Student: What is the target, and where does the binder sit on it?

Tutor: It is the beta subunit of urease from Marinomonas sp. The site combines a short strand, loops bearing histidine and tyrosine, and a few charged side chains.

Student: The target sequence is: MIPGEIQVAEGVIELNVGRKTVKIRVENTGDRPVQIGSHYHFYEVNPALSFDRELTKGFRLNIASGTAVRFEPGQGREVELVEYAGTKTIYGFRGEVMGKLVGAE

Our starting minibinder, 75 residues long, is: PSREEMLRLFVDVESKFNEGAELLRRFKNGGEKRKRKIFPTFLMEFNAFAEDHGEPEVTEEEYEDFYQLFKRVVQ

A model of the two together, with the target as the first chain:
Amino acid sequence: MIPGEIQVAEGVIELNVGRKTVKIRVENTGDRPVQIGSHYHFYEVNPALSFDRELTKGFRLNIASGTAVRFEPGQGREVELVEYAGTKTIYGFRGEVMGKLVGAE
Amino acid sequence: PSREEMLRLFVDVESKFNEGAELLRRFKNGGEKRKRKIFPTFLMEFNAFAEDHGEPEVTEEEYEDFYQLFKRVVQ
């Protein structure tokens, strides 16, 4: 068996295979459509989208790469998110994403 | 594809959707302090994009060089 259930030191992460996923209900309370690409950090999406935002730090949409989900004005729907893999230590994910990760200030 | 080619593809995808396009705009229009605050988010997203395409992640040792490349590509 090849798959990385067991690998060298890096395999510690792979021994916990499967990334966390979370399903959340998102509502667009604004008057304009919002499109969110598959790799966009969900915590940082437009404030017009209402959802349990704290659950989404370090998560992105669990959809095909290069695609997006569109929320029409007033639309609410459930989406599934997936945790970003393995890169946290490089960016100093500091145990928390800033109130808005990119420090809008 | 080269690292720069992967980055240009990433930026193209990011710019297609209004949330990504807005973040790119904020990066481009911001001063150095603002760019450096925003950049870690792009790096996290890029590494996910690269992984999905079977390409190497940007490492900690590559961070500064990649930041300069990123500025050049998105200017």

How are designs judged?

Tutor: All structures and outcomes here are computed, not measured. Each design makes substitutions in the best binder so far, called the template, and is compared with it.

Student: What happens with N18→M, E19→N and K37→R?

Tutor: Predicted affinity is far lower, so the starting binder remains the template. There, N18 in helix 2 hydrogen-bonds to the backbone of target P33 and Q35, while E19 lies against target V34, I36 and Y40 and bonds to Q35 and N46. The new design has no reliable placement. Disturbing that polar network is a plausible cause, but the substitutions come together.

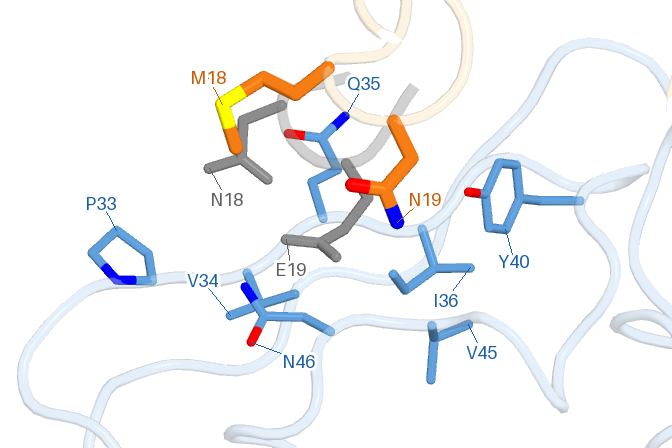
Binder N18→M and E19→N near target P33, Q35, Y40 and N46, with old side chains gray, new ones orange and target residues blue. Dashes in these pictures mark polar contacts in a single prediction; the text follows the consensus of the predictions, so the two can differ.

Student: And K37→R alone?

Tutor: It is predicted to improve binding. In helix 3, K37 only grazes target G103 and E105, whereas R37 rests against L101 and forms a salt bridge with E105. Arginine's reach and broad charged group probably suit this pairing of hydrophobic and acidic neighbours. Binder V13 also gains contact with target G66. This becomes the template.

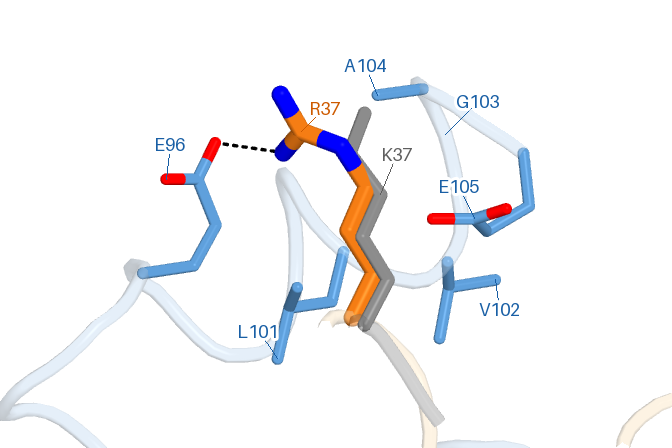
Binder K37→R near target L101, G103 and E105.

Student: What about F49→Q with E57→Q?

Tutor: The predicted effect is strongly negative, and neither is kept. Binder F49 in helix 3 lies against target H39, while loop residue E57 only brushes target A85 and T87. No trustworthy complex emerges afterward. Losing the aromatic ring beside histidine seems the likelier cause, though it is not isolated.

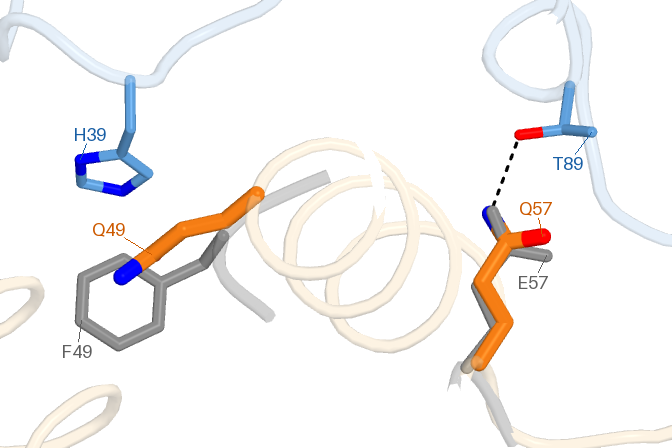
Binder F49→Q and E57→Q with target H39 and T89, the old binder overlaid on the new pose.

Student: How do E19→A, R34→H and L43→M fare?

Tutor: They are predicted to impair binding greatly, so the template stays. Alanine lacks the reach of E19 toward target N46. In helix 3, the template's R34 pairs with target E105 and its L43 touches target Y91. Any of these contacts could matter, as the new arrangement is too uncertain to read.

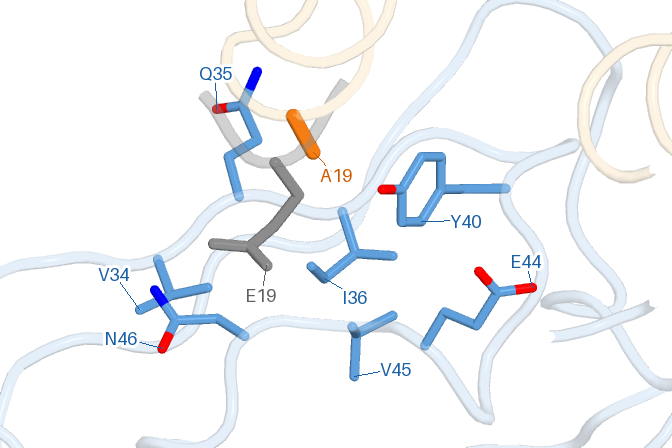
Binder E19→A near target V34, Q35, Y40 and N46.

Student: Suppose we combine E19→I and E57→Q?

Tutor: Predicted affinity is much lower, with no dependable docking, and both are dropped. Isoleucine's side chain cannot hydrogen-bond near target N46. Since binder E57 hardly meets the target, position 19 is the stronger suspect.

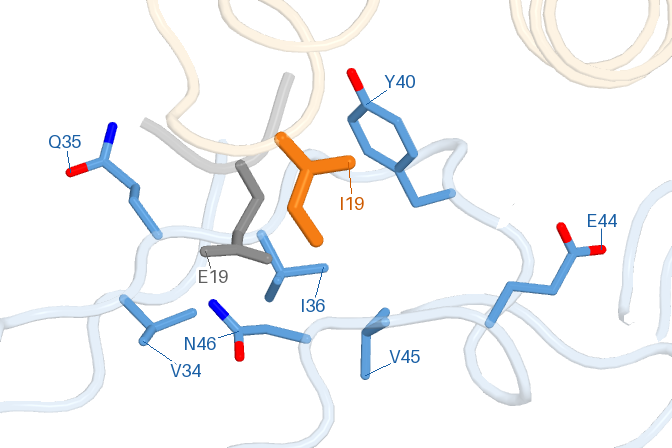
Binder E19→I near target V34, I36, Y40 and N46.

Student: What do M6→E and R37→K do?

Tutor: Their predicted effect is negative. Position 6 in helix 1 has no lasting target contact either way. K37 hydrogen-bonds to the backbone of target A104 but gives up arginine's contacts with L101 and E105. Binder R26 now pairs with E105, though close to the like-charged target R94, and binder E19 loses target I36. The result fits the earlier preference for R37, which stays.

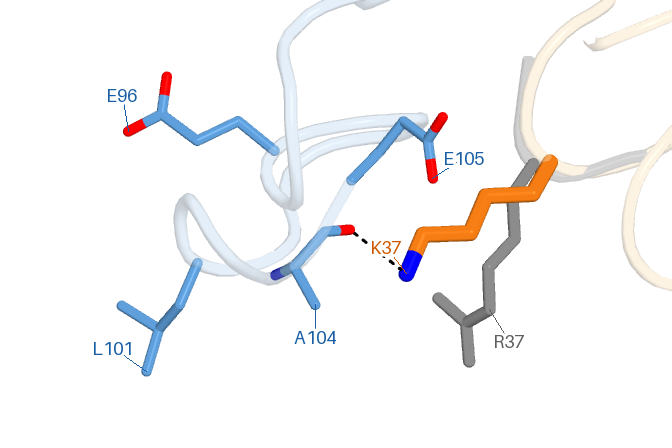
Binder R37→K near target L101, A104 and E105.

Student: And L43→F, M44→S and Y63→S?

Tutor: Together they are predicted to impair binding severely, and none is carried forward. Binder M44 in helix 3 nestles against target H41, Y84 and M98, while L43 and helix 4's Y63 touch target Y91. Small serines probably forfeit packing, and phenylalanine may crowd it, but the design cannot be placed reliably and the causes cannot be separated.

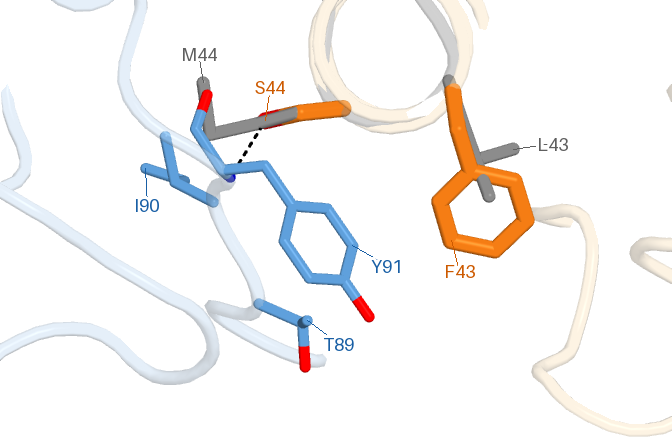
Binder L43→F and M44→S with target T89, I90 and Y91, the old binder overlaid on the new pose.

Student: What about E19→V by itself?

Tutor: Predicted affinity is far lower, and no convincing complex forms. This isolates position 19. Valine is short, branched and nonpolar, so it presumably cannot both lie along target V34, I36 and Y40 and reach N46 for hydrogen bonding. The template keeps glutamate.

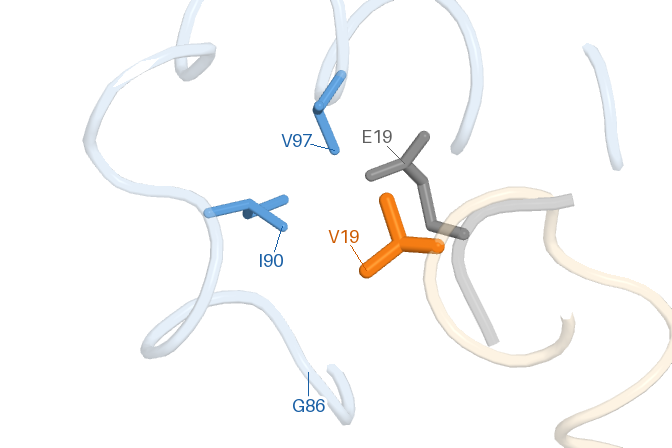
Binder E19→V with target G86, I90 and V97, the old binder overlaid on the new pose.

Student: How does F17→Y compare?

Tutor: Predicted affinity is essentially unchanged. At this binder loop position, either ring sits against target Q35, G37, T67 and A68. Tyrosine adds a hydrogen bond to the backbone of target G66, and binder R26 gains bonds to the target backbone at G99 and G103. Perhaps these merely repay the cost of displacing water. F17 stays.

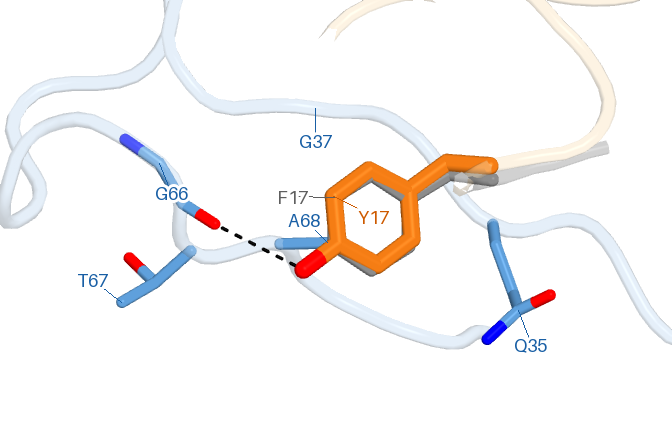
Binder F17→Y near target Q35, G37, G66, T67 and A68.

Student: And M44→W?

Tutor: The predicted effect is strongly negative, so M44 remains. Flexible methionine fits among target H41, Y84 and M98, whereas the tryptophan design finds no credible position. Its large, rigid ring is probably too much for that space.

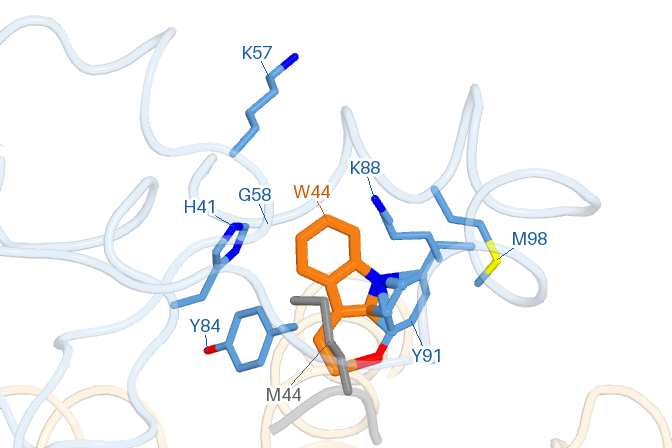
Binder M44→W near target H41, Y84 and M98.

Student: What comes of L23→R with E61→Q?

Tutor: Predicted affinity is much higher. L23 in helix 2 touches target Y40, and arginine keeps that contact while adding a salt bridge to target E44. Its hydrocarbon stem and charged tip seem well matched to a ring beside an acid. Elsewhere, binder P40 gains target M98 and binder E19 loses I36. Position 61 in helix 4 makes no persistent contact, so R23 is the likelier contributor, though not tested alone. Both enter the template.

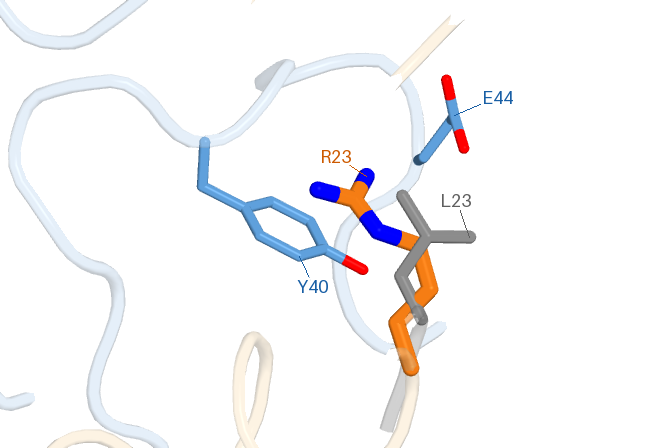
Binder L23→R near target Y40 and E44.

Student: What does F70→M do?

Tutor: It is predicted to impair binding greatly and is discarded. F70 in helix 4 has no stable target contact, yet the methionine design has no reliable placement. The contacts do not explain this; the ring may support the binder's own fold.

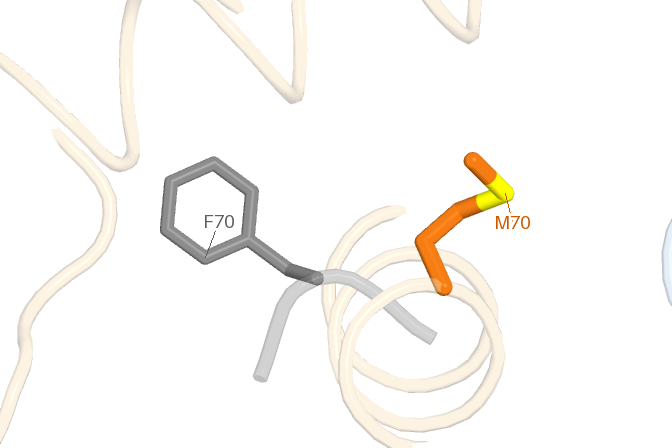
Binder F70→M, the old binder overlaid on the new pose, with no target residue near enough to draw.

Student: And E45→W?

Tutor: Predicted affinity is far lower. From helix 3, E45 lies against target H39, Y40 and Y84 and hydrogen-bonds to the backbone of H41. Tryptophan is bulkier and lacks glutamate's acceptor oxygens, which may be why the complex becomes uncertain. E45 is retained.

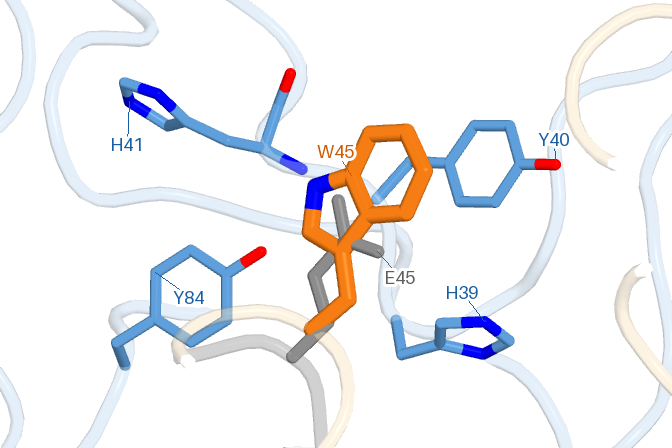
Binder E45→W near target H39, Y40, H41 and Y84.

Student: How about E51→D, Q61→E and D65→S?

Tutor: The predicted effect is about neutral, leaving the template as it is. E51 in helix 3 forms a salt bridge with target R19, while the shorter aspartate only skims A85 and G86. Positions 61 and 65 make no steady contact. Packing also shifts: binder P40 and T41 gain target L101 and binder M44 gains I90, while P40 loses target M98 and E45 loses target Y84. Neither the R19 bridge nor Q61 appears essential.

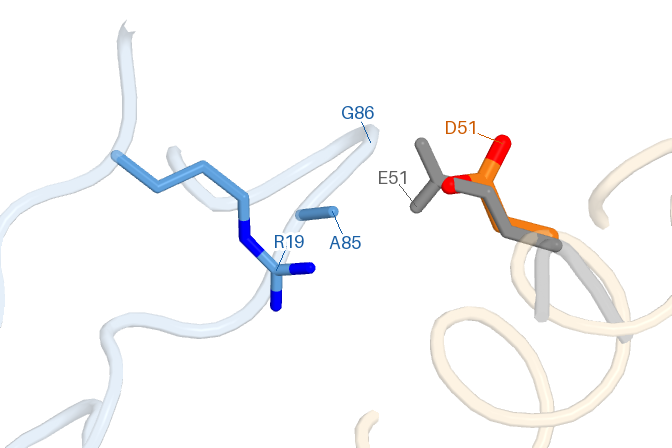
Binder E51→D near target R19, A85 and G86.

Student: What happens with V13→T, K16→R and N18→T?

Tutor: They are predicted to improve binding. In helix 1, position 13 still touches target G66 and position 16 still grazes Q35. T18 gives up asparagine's contacts with target P33 and V34, keeps those with Q35, and adds a backbone-to-backbone hydrogen bond there. Binder E19 regains target I36 and loses its bond to the N46 side chain, while keeping the one to its backbone. A better fit along the strand may be responsible, but no single substitution can take credit. All three join the template.

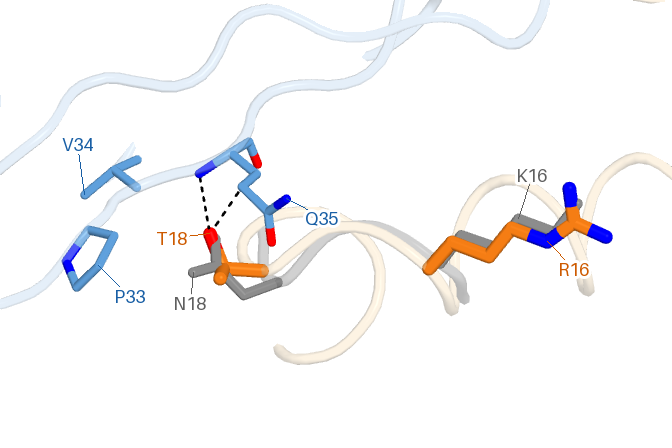
Binder N18→T and K16→R near target P33, V34 and Q35.

Student: And R34→Y, E60→M and Y63→M?

Tutor: Predicted affinity stays about level. None of these positions holds a steady contact in the current template. As the binder shifts, M60 in helix 4 meets target F93, E96 and V97, M63 meets V97, and Y34 brushes E105. Binder F17, K33 and R36 also gain contacts, but R23 loses its salt bridge to target E44. The gains and the loss may cancel, and the template stands.

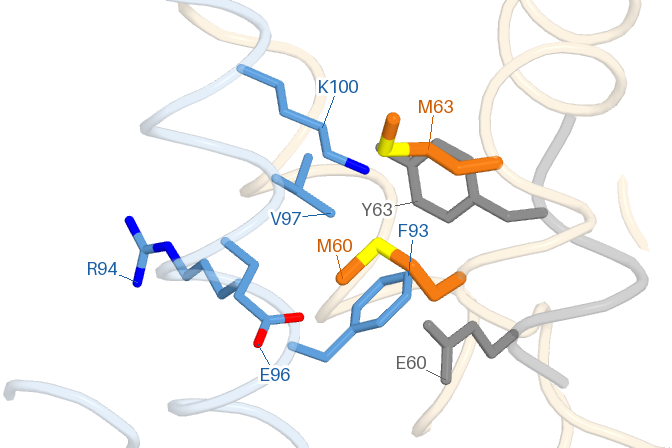
Binder E60→M and Y63→M near target F93, E96 and V97.

Student: What about F17→Y, Y63→E and V74→L?

Tutor: Little change in binding is predicted, so they are not adopted. Y17 again keeps the ring's contacts and bonds to the backbone of target G66. Positions 63 and 74 in helix 4 stay off the interface. The binder shifts, and its E45 loses contact with target Y84. As before, the hydroxyl brings no evident advantage.

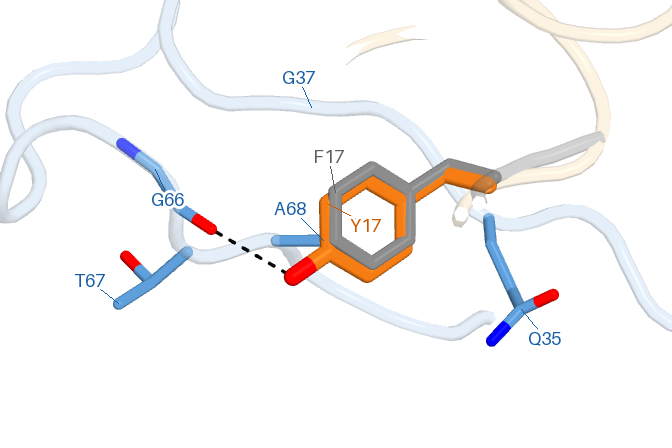
Binder F17→Y beside target Q35, G37, G66, T67 and A68.

Student: Which design comes out best overall?

Tutor: The one carrying V13→T, K16→R, N18→T, L23→R, K37→R and E61→Q. Its predicted affinity is far higher than the starting binder's, and its interface is modelled with confidence.

Its sequence is: PSREEMLRLFVDTESRFTEGAERLRRFKNGGEKRKRRIFPTFLMEFNAFAEDHGEPEVTEQEYEDFYQLFKRVVQ

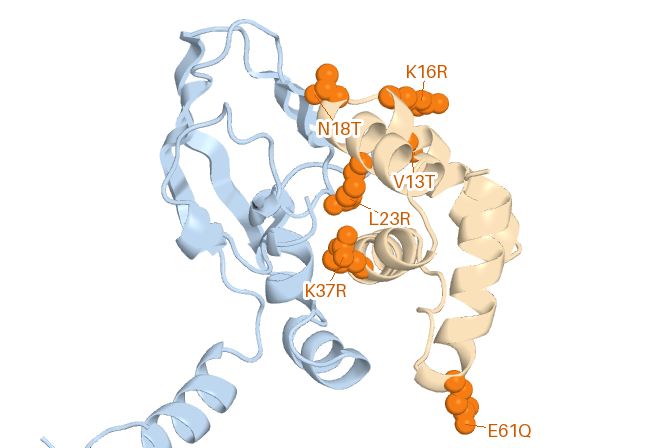
The whole final complex, with the target pale blue, the binder pale orange and side chains that differ from the start as orange spheres.

Student: So what does this target want from a binder?

Tutor: Along the target strand around Q35, the predictions favor an aromatic ring at binder position 17, backbone hydrogen bonding at 18, as threonine provides, and glutamate at 19 reaching target N46. Arginine at 23 appears to suit target Y40 and E44.

On helix 3, they favor flexible methionine at 44 against target H41 and Y84, glutamate at 45 for the H41 backbone, and probably an aromatic ring at 49 beside target H39. Arginine is preferred to lysine at 37, although its contacts do not persist in the final model. Binder T41 bonds to target E44, A48 touches target Y84, and D52 engages target H39 and R60, but these positions are untested.

The predictions argue against short nonpolar side chains at 19, tryptophan at 44 or 45, and methionine at 70, even though that position lies outside the interface. An added contact alone does not ensure higher predicted affinity.